The target was a DUF4192 family protein from Streptomyces, possibly a single domain of it.

Target sequence: MVSSEIILGLQDPQTRDAALSTGEGDDLPYERQLWGNLARRCVPPHTDKAPPLLTLLGWAAWRQGDTTTASHAFTDALDIYPGYTLAGLLLGEIRTECDPASILEVFRDEAARFTASRADLDTL

Starting nanobody (VHH), numbered sequentially along the chain: QVQLQESGGGLVQPGGSLRLSCAASGSSVSNYTMGWYRQPPGKQREWVATIDTFGNTNYADSVKGRFAISRDNAKNTVYLQMNDLKPEDTAVYYCNAYQIGEESWGQGTQVTVSS

Predicted structure:
Amino acid sequence: MVSSEIILGLQDPQTRDAALSTGEGDDLPYERQLWGNLARRCVPPHTDKAPPLLTLLGWAAWRQGDTTTASHAFTDALDIYPGYTLAGLLLGEIRTECDPASILEVFRDEAARFTASRADLDTL
Amino acid sequence: QVQLQESGGGLVQPGGSLRLSCAASGSSVSNYTMGWYRQPPGKQREWVATIDTFGNTNYADSVKGRFAISRDNAKNTVYLQMNDLKPEDTAVYYCNAYQIGEESWGQGTQVTVSS
């Protein structure tokens, strides 16, 4: 899959949300590199495609304990689109000093329920 | 899945107060990060406030100390108390519910702050 296809796919909220819940601790450095590189490719006139990539970058950085990079990435996403729901949510959580492991648990529980609901429909 | 209906908007003088309500149906508000967003005339929608599944609240810098988000699980409703309103708070206000795989918006309620 080429970089432009990945960037465009992540505009879909369900594809983006799958990335929030699936990363393992050992994969976080690769995820940071991937999301960071893709976000930097979102140059004019495609700057508006960057918020999901910046948000995933910030999430991966936060899970590694790098709150400075995480806060900057979420803020950069909101500078591009002030109404970007996920970046606003995560910036709020980092500001209240929530443990990202607790948020990951919530994300994984929500993802499991969503996946189970879709699997039931497919097996009918 | 969750359906959201905002109410409580209107015309208010500068310095006044309003309370917006977001009534939810189809699922419990406790399952979502709930939020308020606003779209000022001719501008992009912008984040205002969120309340997460743990009950933590967060605010945009422009409304801190003036606005308060709250949740009443028994009434399945989220509120935005808006105090010390200013002309720049004029916008359509939207309620949002978010969890992995699902994001829902209300229809919006107009708030106008004018002399």

All structures here were predicted, and every effect on binding was judged from a model's rating of the interface rather than measured.

## Round 1

Tyr98→Arg/Gln99→Glu/Gly101→Ala altered the binder's CDR3. Tyr98 had hydrogen-bonded to target Asp17 and lain against Leu86 and Leu89, Gln99 had met target Glu110 and Arg113, and Gly101's backbone had bonded to Asp17. The predicted effect was to reduce binding sharply from the starting design. No reliable pose emerged, perhaps because charges had arrived beside the target's leucines and acidic Glu110.

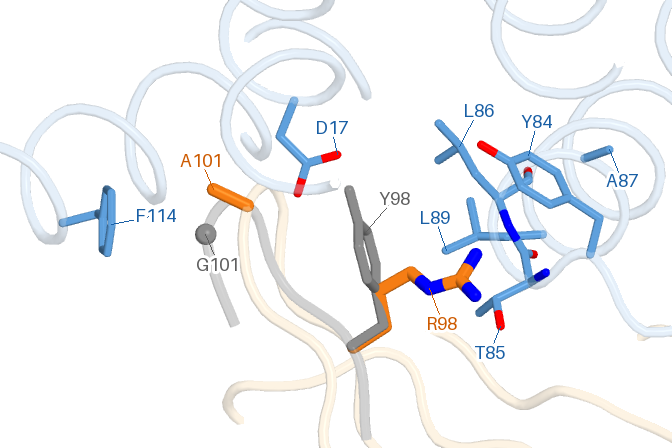
Tyr98→Arg and Gly101→Ala, overlaid on the earlier pose near target Asp17, Leu86 and Leu89, with old side chains gray, new ones orange and the target blue. Here and below, any dashes link polar atoms that lie close in one sampled model; a bond that most other predictions lack is treated as absent in the text.

## Round 2

Asp52→Tyr/Asn58→Gln changed CDR2, where Asp52 had sat against the like-charged target Glu93 and Asn58 had bonded to the backbone of target Gly92. Per the model, recognition was probably badly impaired. The binder could not be placed with confidence, so any benefit of removing the repulsion went unseen.

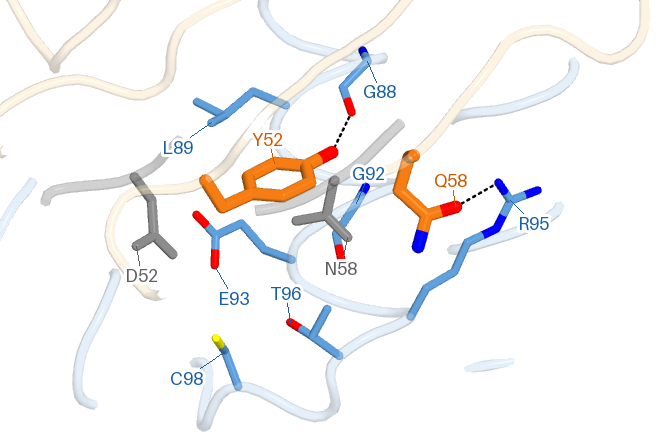
Asp52→Tyr and Asn58→Gln beside target Gly92 and Glu93.

## Round 3

Asn58→Tyr/Tyr98→Asp/Gly101→Leu replaced the binder's hydrogen-bond partners for target Gly92 and Asp17. Predicted binding was greatly diminished, with no dependable pose. Asp98 would have faced another acid, Asp17, although the other swaps may have contributed.

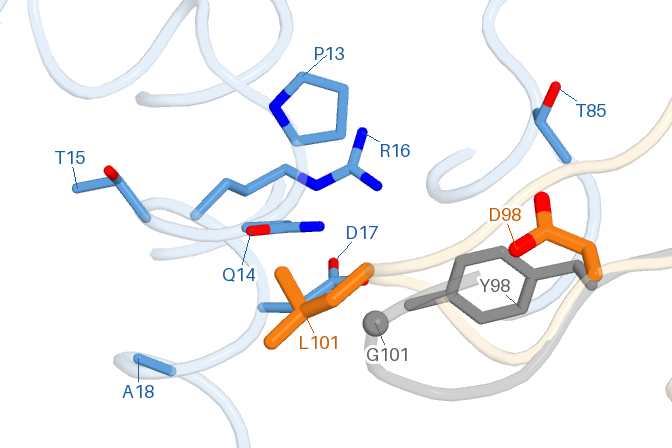
Tyr98→Asp and Gly101→Leu, overlaid on the earlier pose near target Gln14 and Asp17.

## Round 4

Asp52→Asn/Asn56→Thr/Tyr98→Asn changed the acid beside target Glu93, a CDR2 residue grazing target Thr96, and the ring on target Leu86 and Leu89. The result was modelled as a far looser binder than the start. Its placement was uncertain, plausibly because a small amide could not cover the leucines.

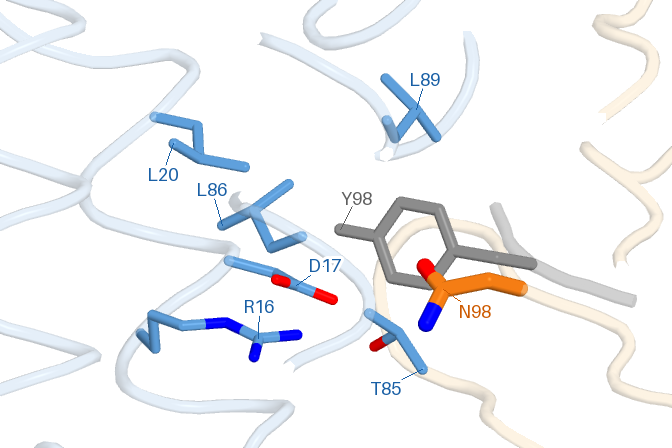
Tyr98→Asn near target Asp17, Leu86 and Leu89.

## Round 5

Tyr98→Trp/Ile100→Thr changed both that ring and the CDR3 isoleucine nestled among target Asp17, Leu20, Phe107, Glu110 and Ala111. Predicted affinity fell steeply, and no convincing complex formed. Tryptophan lacks tyrosine's hydroxyl, and threonine may have been too polar for this largely greasy pocket.

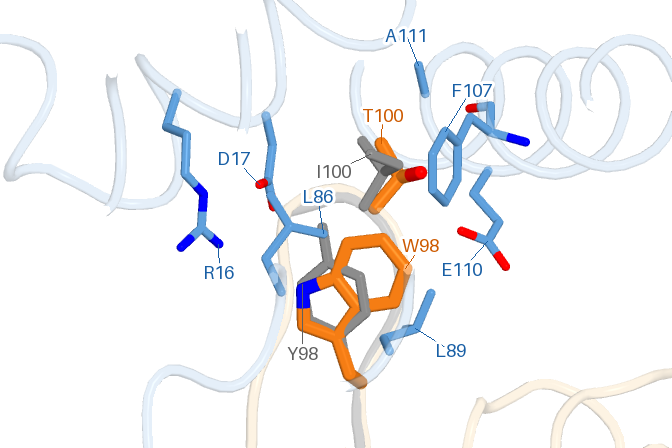
Tyr98→Trp and Ile100→Thr, overlaid on the earlier pose near target Asp17, Leu89 and Phe107.

## Round 6

Thr33→Trp/Asn56→Leu replaced a CDR1 residue touching only target Leu89 and a CDR2 residue brushing target Glu93, Thr96 and Cys98. The pair made the binder more potent in the model and was carried forward as the best design so far.

Trp33 spread across target Leu89, Glu93, Ile103 and Phe107, while Leu56 only skimmed Thr96. Binder Thr50 also settled on target Leu89, though binder Gln99 lost its bond to target Arg113. The large ring probably covered hydrophobic surface beyond threonine's reach, but neither swap was tested alone.

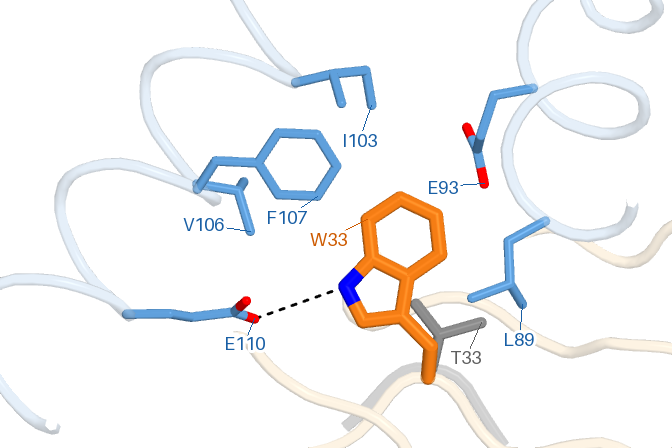
Thr33→Trp among target Leu89, Glu93, Ile103 and Phe107.

## Round 7

Thr53→Val/Phe54→Tyr/Gly101→Ser changed two CDR2 residues by target Val106 and the glycine bonded to target Asp17. The swaps did essentially nothing to predicted binding and were not kept. Val53 and Tyr54 both rested on Val106, and Ser101 kept the backbone bond while reaching target Gln14 and Phe114. These conservative changes apparently fitted without adding much.

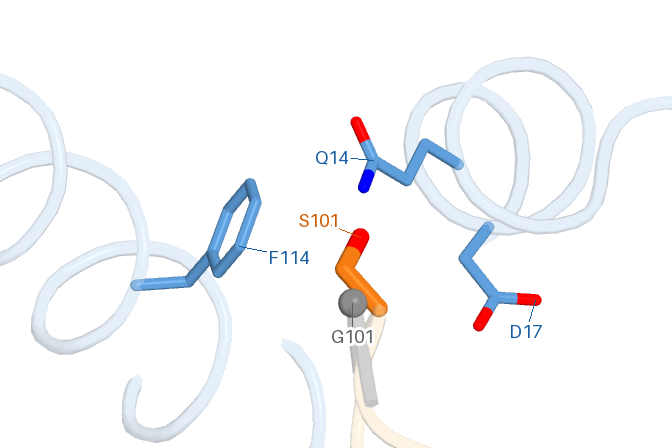
Gly101→Ser beside target Gln14, Asp17 and Phe114.

## Round 8

Asn96→Gln/Ile100→Leu altered a CDR3 residue grazing target Thr85 and the isoleucine in the target's Phe107 pocket. According to the model, this probably weakened recognition relative to the round 6 design. Gln96 remained peripheral. Leu100 stayed in the pocket but lost target Leu20, and binder Gln99 slipped off target Glu110, suggesting that side-chain shape mattered as well as greasiness.

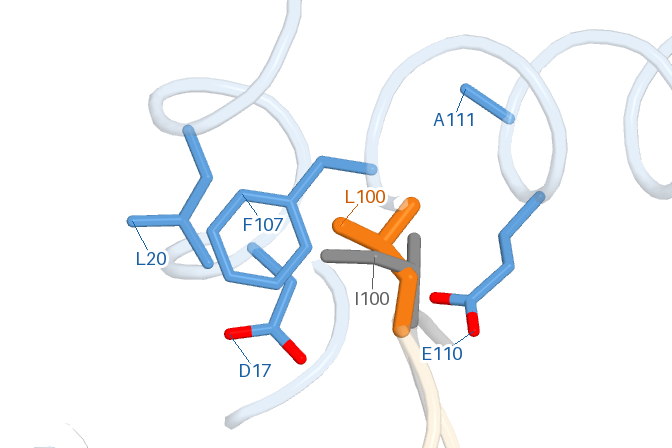
Ile100→Leu near target Leu20, Phe107 and Glu110.

## Round 9

Asn58→Arg/Tyr98→Phe changed the residues hydrogen-bonded to target Gly92 and Asp17, respectively. Computed binding was diminished. Arg58 kept the Gly92 bond and added a salt bridge to target Glu93 and a hydrogen bond to Thr96. Phe98 retained the packing but could not bond to Asp17. The missing hydroxyl may have outweighed the new contacts, or the arginine may have carried its own cost.

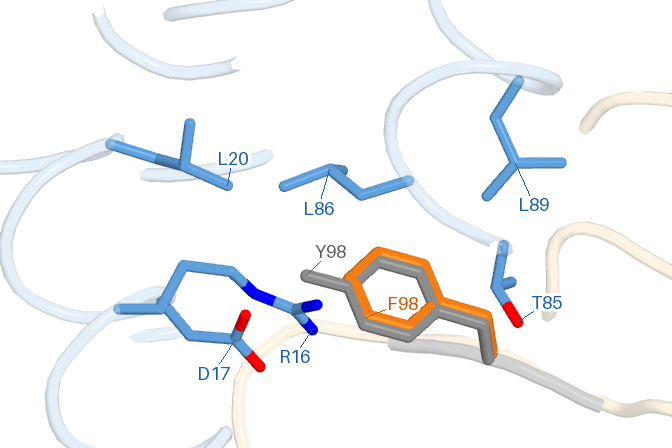
Tyr98→Phe near target Asp17, Leu86 and Leu89.

## Round 10

Trp33→Phe/Asp52→Arg/Ile100→Asn changed the ring over target Leu89, the acid beside target Glu93 and the occupant of the Phe107 pocket. The variant was predicted to bind far more loosely than the best design so far, and its pose was unresolved. Arginine might have complemented Glu93, but an amide in the hydrophobic pocket was probably costly.

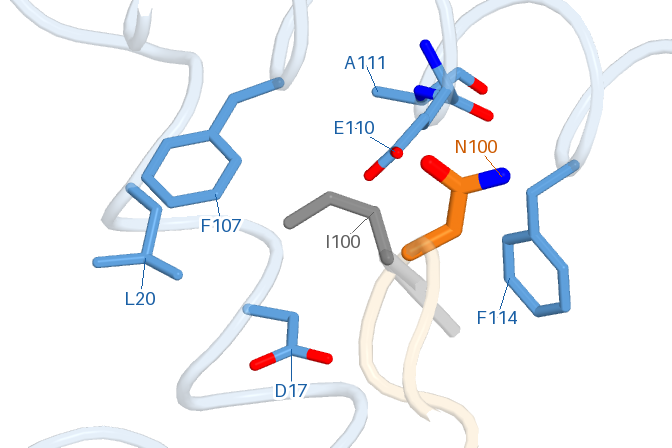
Ile100→Asn, overlaid on the earlier pose near target Leu20, Phe107 and Ala111.

## Round 11

Phe54→Val/Asn96→Leu/Tyr98→Val replaced residues at target Val106, Thr85 and the Asp17/Leu86/Leu89 patch, respectively. A large loss of affinity was predicted. Leu96 packed against Thr85, but Val54 made no lasting contact and Val98 held only Leu89. Binder Gly101 also lost its Asp17 bond, and binder Asp61 its salt bridge to target Arg95. The valines seemed too short to stand in for rings.

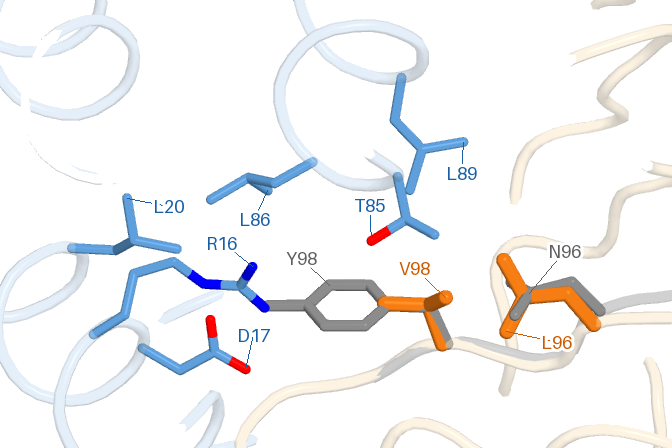
Tyr98→Val and Asn96→Leu near target Asp17, Thr85 and Leu89.

## Round 12

Trp33→Asn/Tyr98→Asn replaced the rings that shared target Leu89. This rendered the binder much less potent in the model, with no trustworthy pose. Small polar groups presumably left the target's hydrophobic surface uncovered.

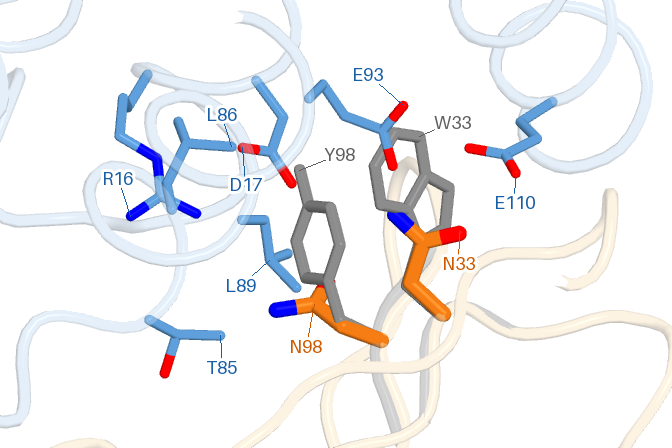
Trp33→Asn and Tyr98→Asn, overlaid on the earlier pose around target Asp17, Leu89 and Glu93.

## Round 13

Thr53→Tyr/Phe54→Ile/Gly101→Pro returned to the residues by target Val106 and Asp17. Their predicted effect was to reduce binding. Tyr53 reached Val106, but Ile54 had no steady partner, and binder Asp61 again lost target Arg95. Pro101 touched target Phe114 and gave up the Asp17 bond, probably because proline has no backbone NH to donate.

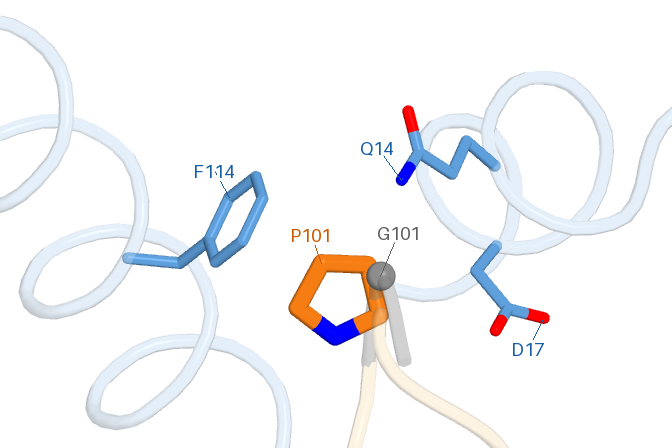
Gly101→Pro beside target Asp17 and Phe114.

## Round 14

Tyr59→Ile/Ile100→Thr/Gly101→Asp changed a CDR2 residue skimming target Arg95, along with the CDR3 pair at target Phe107 and Asp17. Per the model, recognition probably suffered. Ile59 had no stable contact, and Thr100 gained a hydrogen bond to target Glu110 but let go of Leu20 and Phe107. Asp101 kept its backbone bond while bringing a negative charge close to Asp17. Lost packing and repulsion could both have contributed.

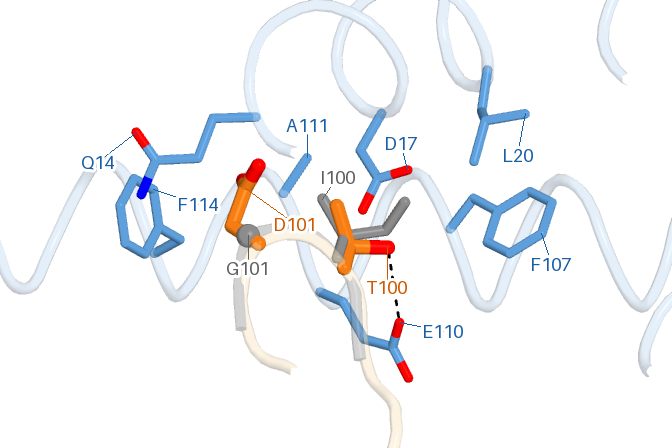
Ile100→Thr and Gly101→Asp near target Asp17, Phe107 and Glu110.

## Round 15

Asn31→Tyr/Trp33→Asn/Ile100→Asp altered a CDR1 residue brushing target Glu110 and the side chains lying on target Phe107. Modelled binding was severely diminished, and the binder found no well-defined position. Hydrophobic cover was probably lost, and Asp100 would have sat between the target's acidic Asp17 and Glu110.

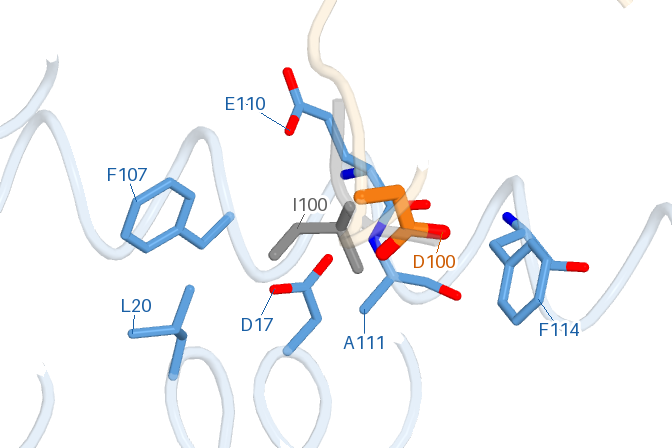
Ile100→Asp, overlaid on the earlier pose near target Asp17, Phe107 and Glu110.

## Round 16

Gln99→Arg/Ile100→Leu/Gly101→Leu rewrote the CDR3 stretch that had spanned target Glu110, Phe107 and Asp17. The result was a far looser predicted binder than the best design so far, docked in a different pose. Arg99 paired with target Glu93, Leu100 met target Leu89, Leu90 and Phe107, and Leu101 lay on target Cys98, Ser102 and Ile103. These contacts apparently could not replace the original fit.

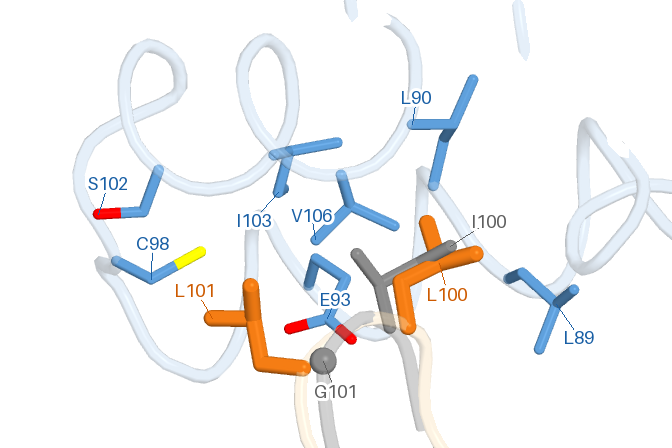
Ile100→Leu and Gly101→Leu near target Leu89, Glu93 and Ile103, with the old binder overlaid on the new pose.

## Round 17

Trp33→Tyr/Asn58→Gly/Ile100→Val changed the ring over target Leu89, the residue bonded to target Gly92 and the isoleucine in the Phe107 pocket. Predicted affinity rose, and this became the best design so far.

Tyr33 kept target Leu89 and Phe107 and added a hydrogen bond to Glu93. Val100 lost target Asp17 and Leu20 but held Phe107, Ala111 and its backbone bond to Glu110. Gly58 gave up the Gly92 bond, while the binder's framework Trp47 gained target Leu91 and Gly92, possibly using the vacated space. Binder Phe54 also reached target Ser102. The gain could not be assigned to any one swap.

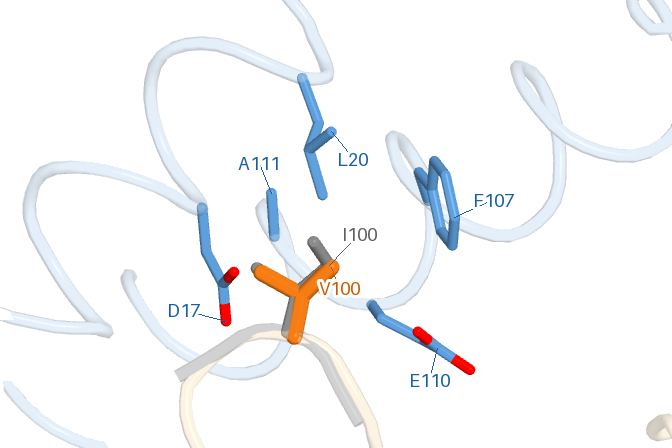
Ile100→Val near target Phe107, Glu110 and Ala111.

## Round 18

Val100→Ile/Gly101→Tyr/Glu103→Leu changed CDR3 residues at target Phe107, Asp17 and Thr85, the last of which had hydrogen-bonded to Glu103. The model made this binder much less potent than the round 17 design and gave no reliable pose. Isoleucine had fitted earlier, so bulk at 101 or the loss of Glu103's bond seemed likelier causes.

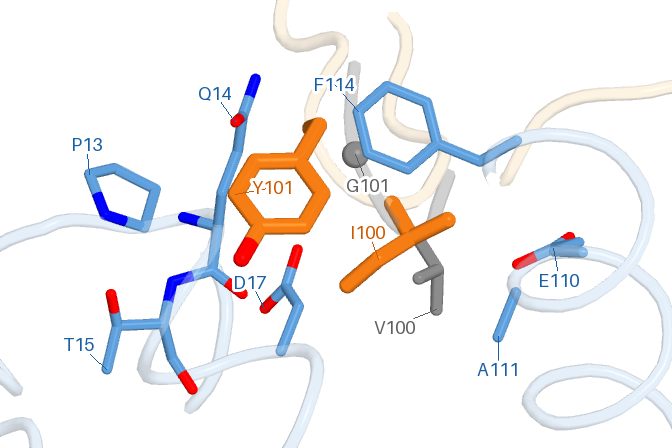
Val100→Ile and Gly101→Tyr, overlaid on the earlier pose near target Gln14, Asp17 and Phe114.

## Round 19

Thr50→Glu/Gly101→Ala replaced a CDR2 residue resting on target Leu89 and the glycine at target Asp17. The predicted effect was a steep drop in binding, with the pose uncertain. Since serine had been tolerated at 101, burying a charge against Leu89 was the likelier problem.

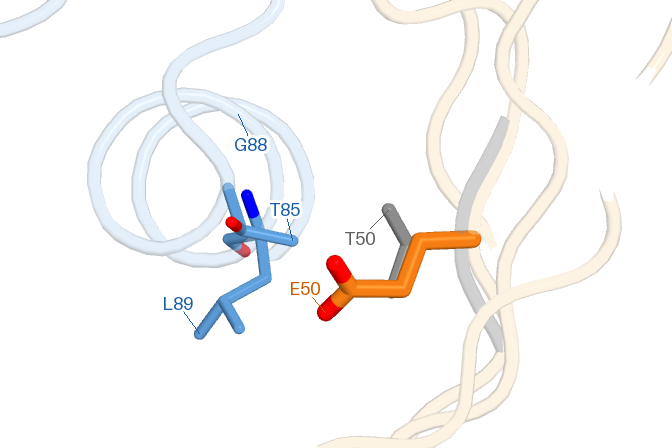
Thr50→Glu, overlaid on the earlier pose near target Thr85, Gly88 and Leu89.

## Final design and what the target favors

The round 17 design was the best overall, carrying Thr33→Tyr/Asn56→Leu/Asn58→Gly/Ile100→Val relative to the start. It was predicted to bind far better than the starting nanobody, with a confidently modelled interface.

Final sequence: QVQLQESGGGLVQPGGSLRLSCAASGSSVSNYYMGWYRQPPGKQREWVATIDTFGLTGYADSVKGRFAISRDNAKNTVYLQMNDLKPEDTAVYYCNAYQVGEESWGQGTQVTVSS

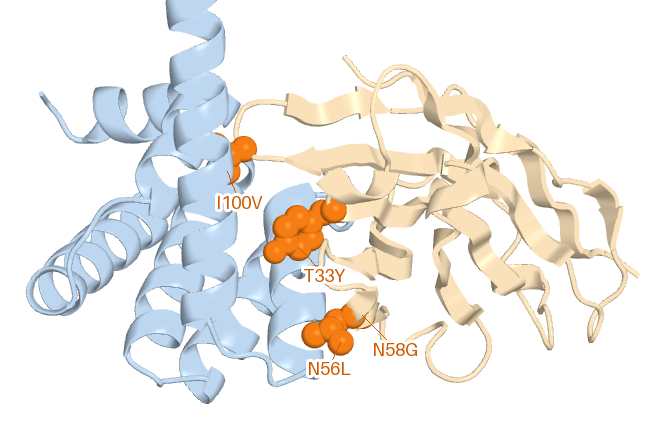
The whole final complex, with the target pale blue, the binder pale orange and the changed side chains as orange spheres.

The predictions favored aromatic cover for the target's hydrophobic surface, paired with hydrogen bonds to the acids at its rim. At binder position 33, that meant tyrosine or tryptophan over target Leu89 and Phe107, with tyrosine also bonding to Glu93. At 98, it meant tyrosine joining target Leu86 and Leu89 to Asp17; every variant replacing it fared worse, though always alongside other swaps.

Position 100 suited valine or isoleucine against target Phe107, and 101 suited glycine or serine with a backbone bond to target Asp17. A ring at 54 maintained contact with target Val106, while 58 needed no side chain. The best design also retained binder Glu103 at target Thr85, binder Asp61 at target Arg95, and the framework's backbone bonds from Arg45 and Trp47 to target Gly83 and Pro82.

The predictions argued against small polar residues at 33 or 98, polar ones at 100, bulk or proline at 101, and acids beside target Asp17 or Leu89. Binder Asp52 remained despite its nearness to target Glu93, as no variant replacing it gave a confident pose.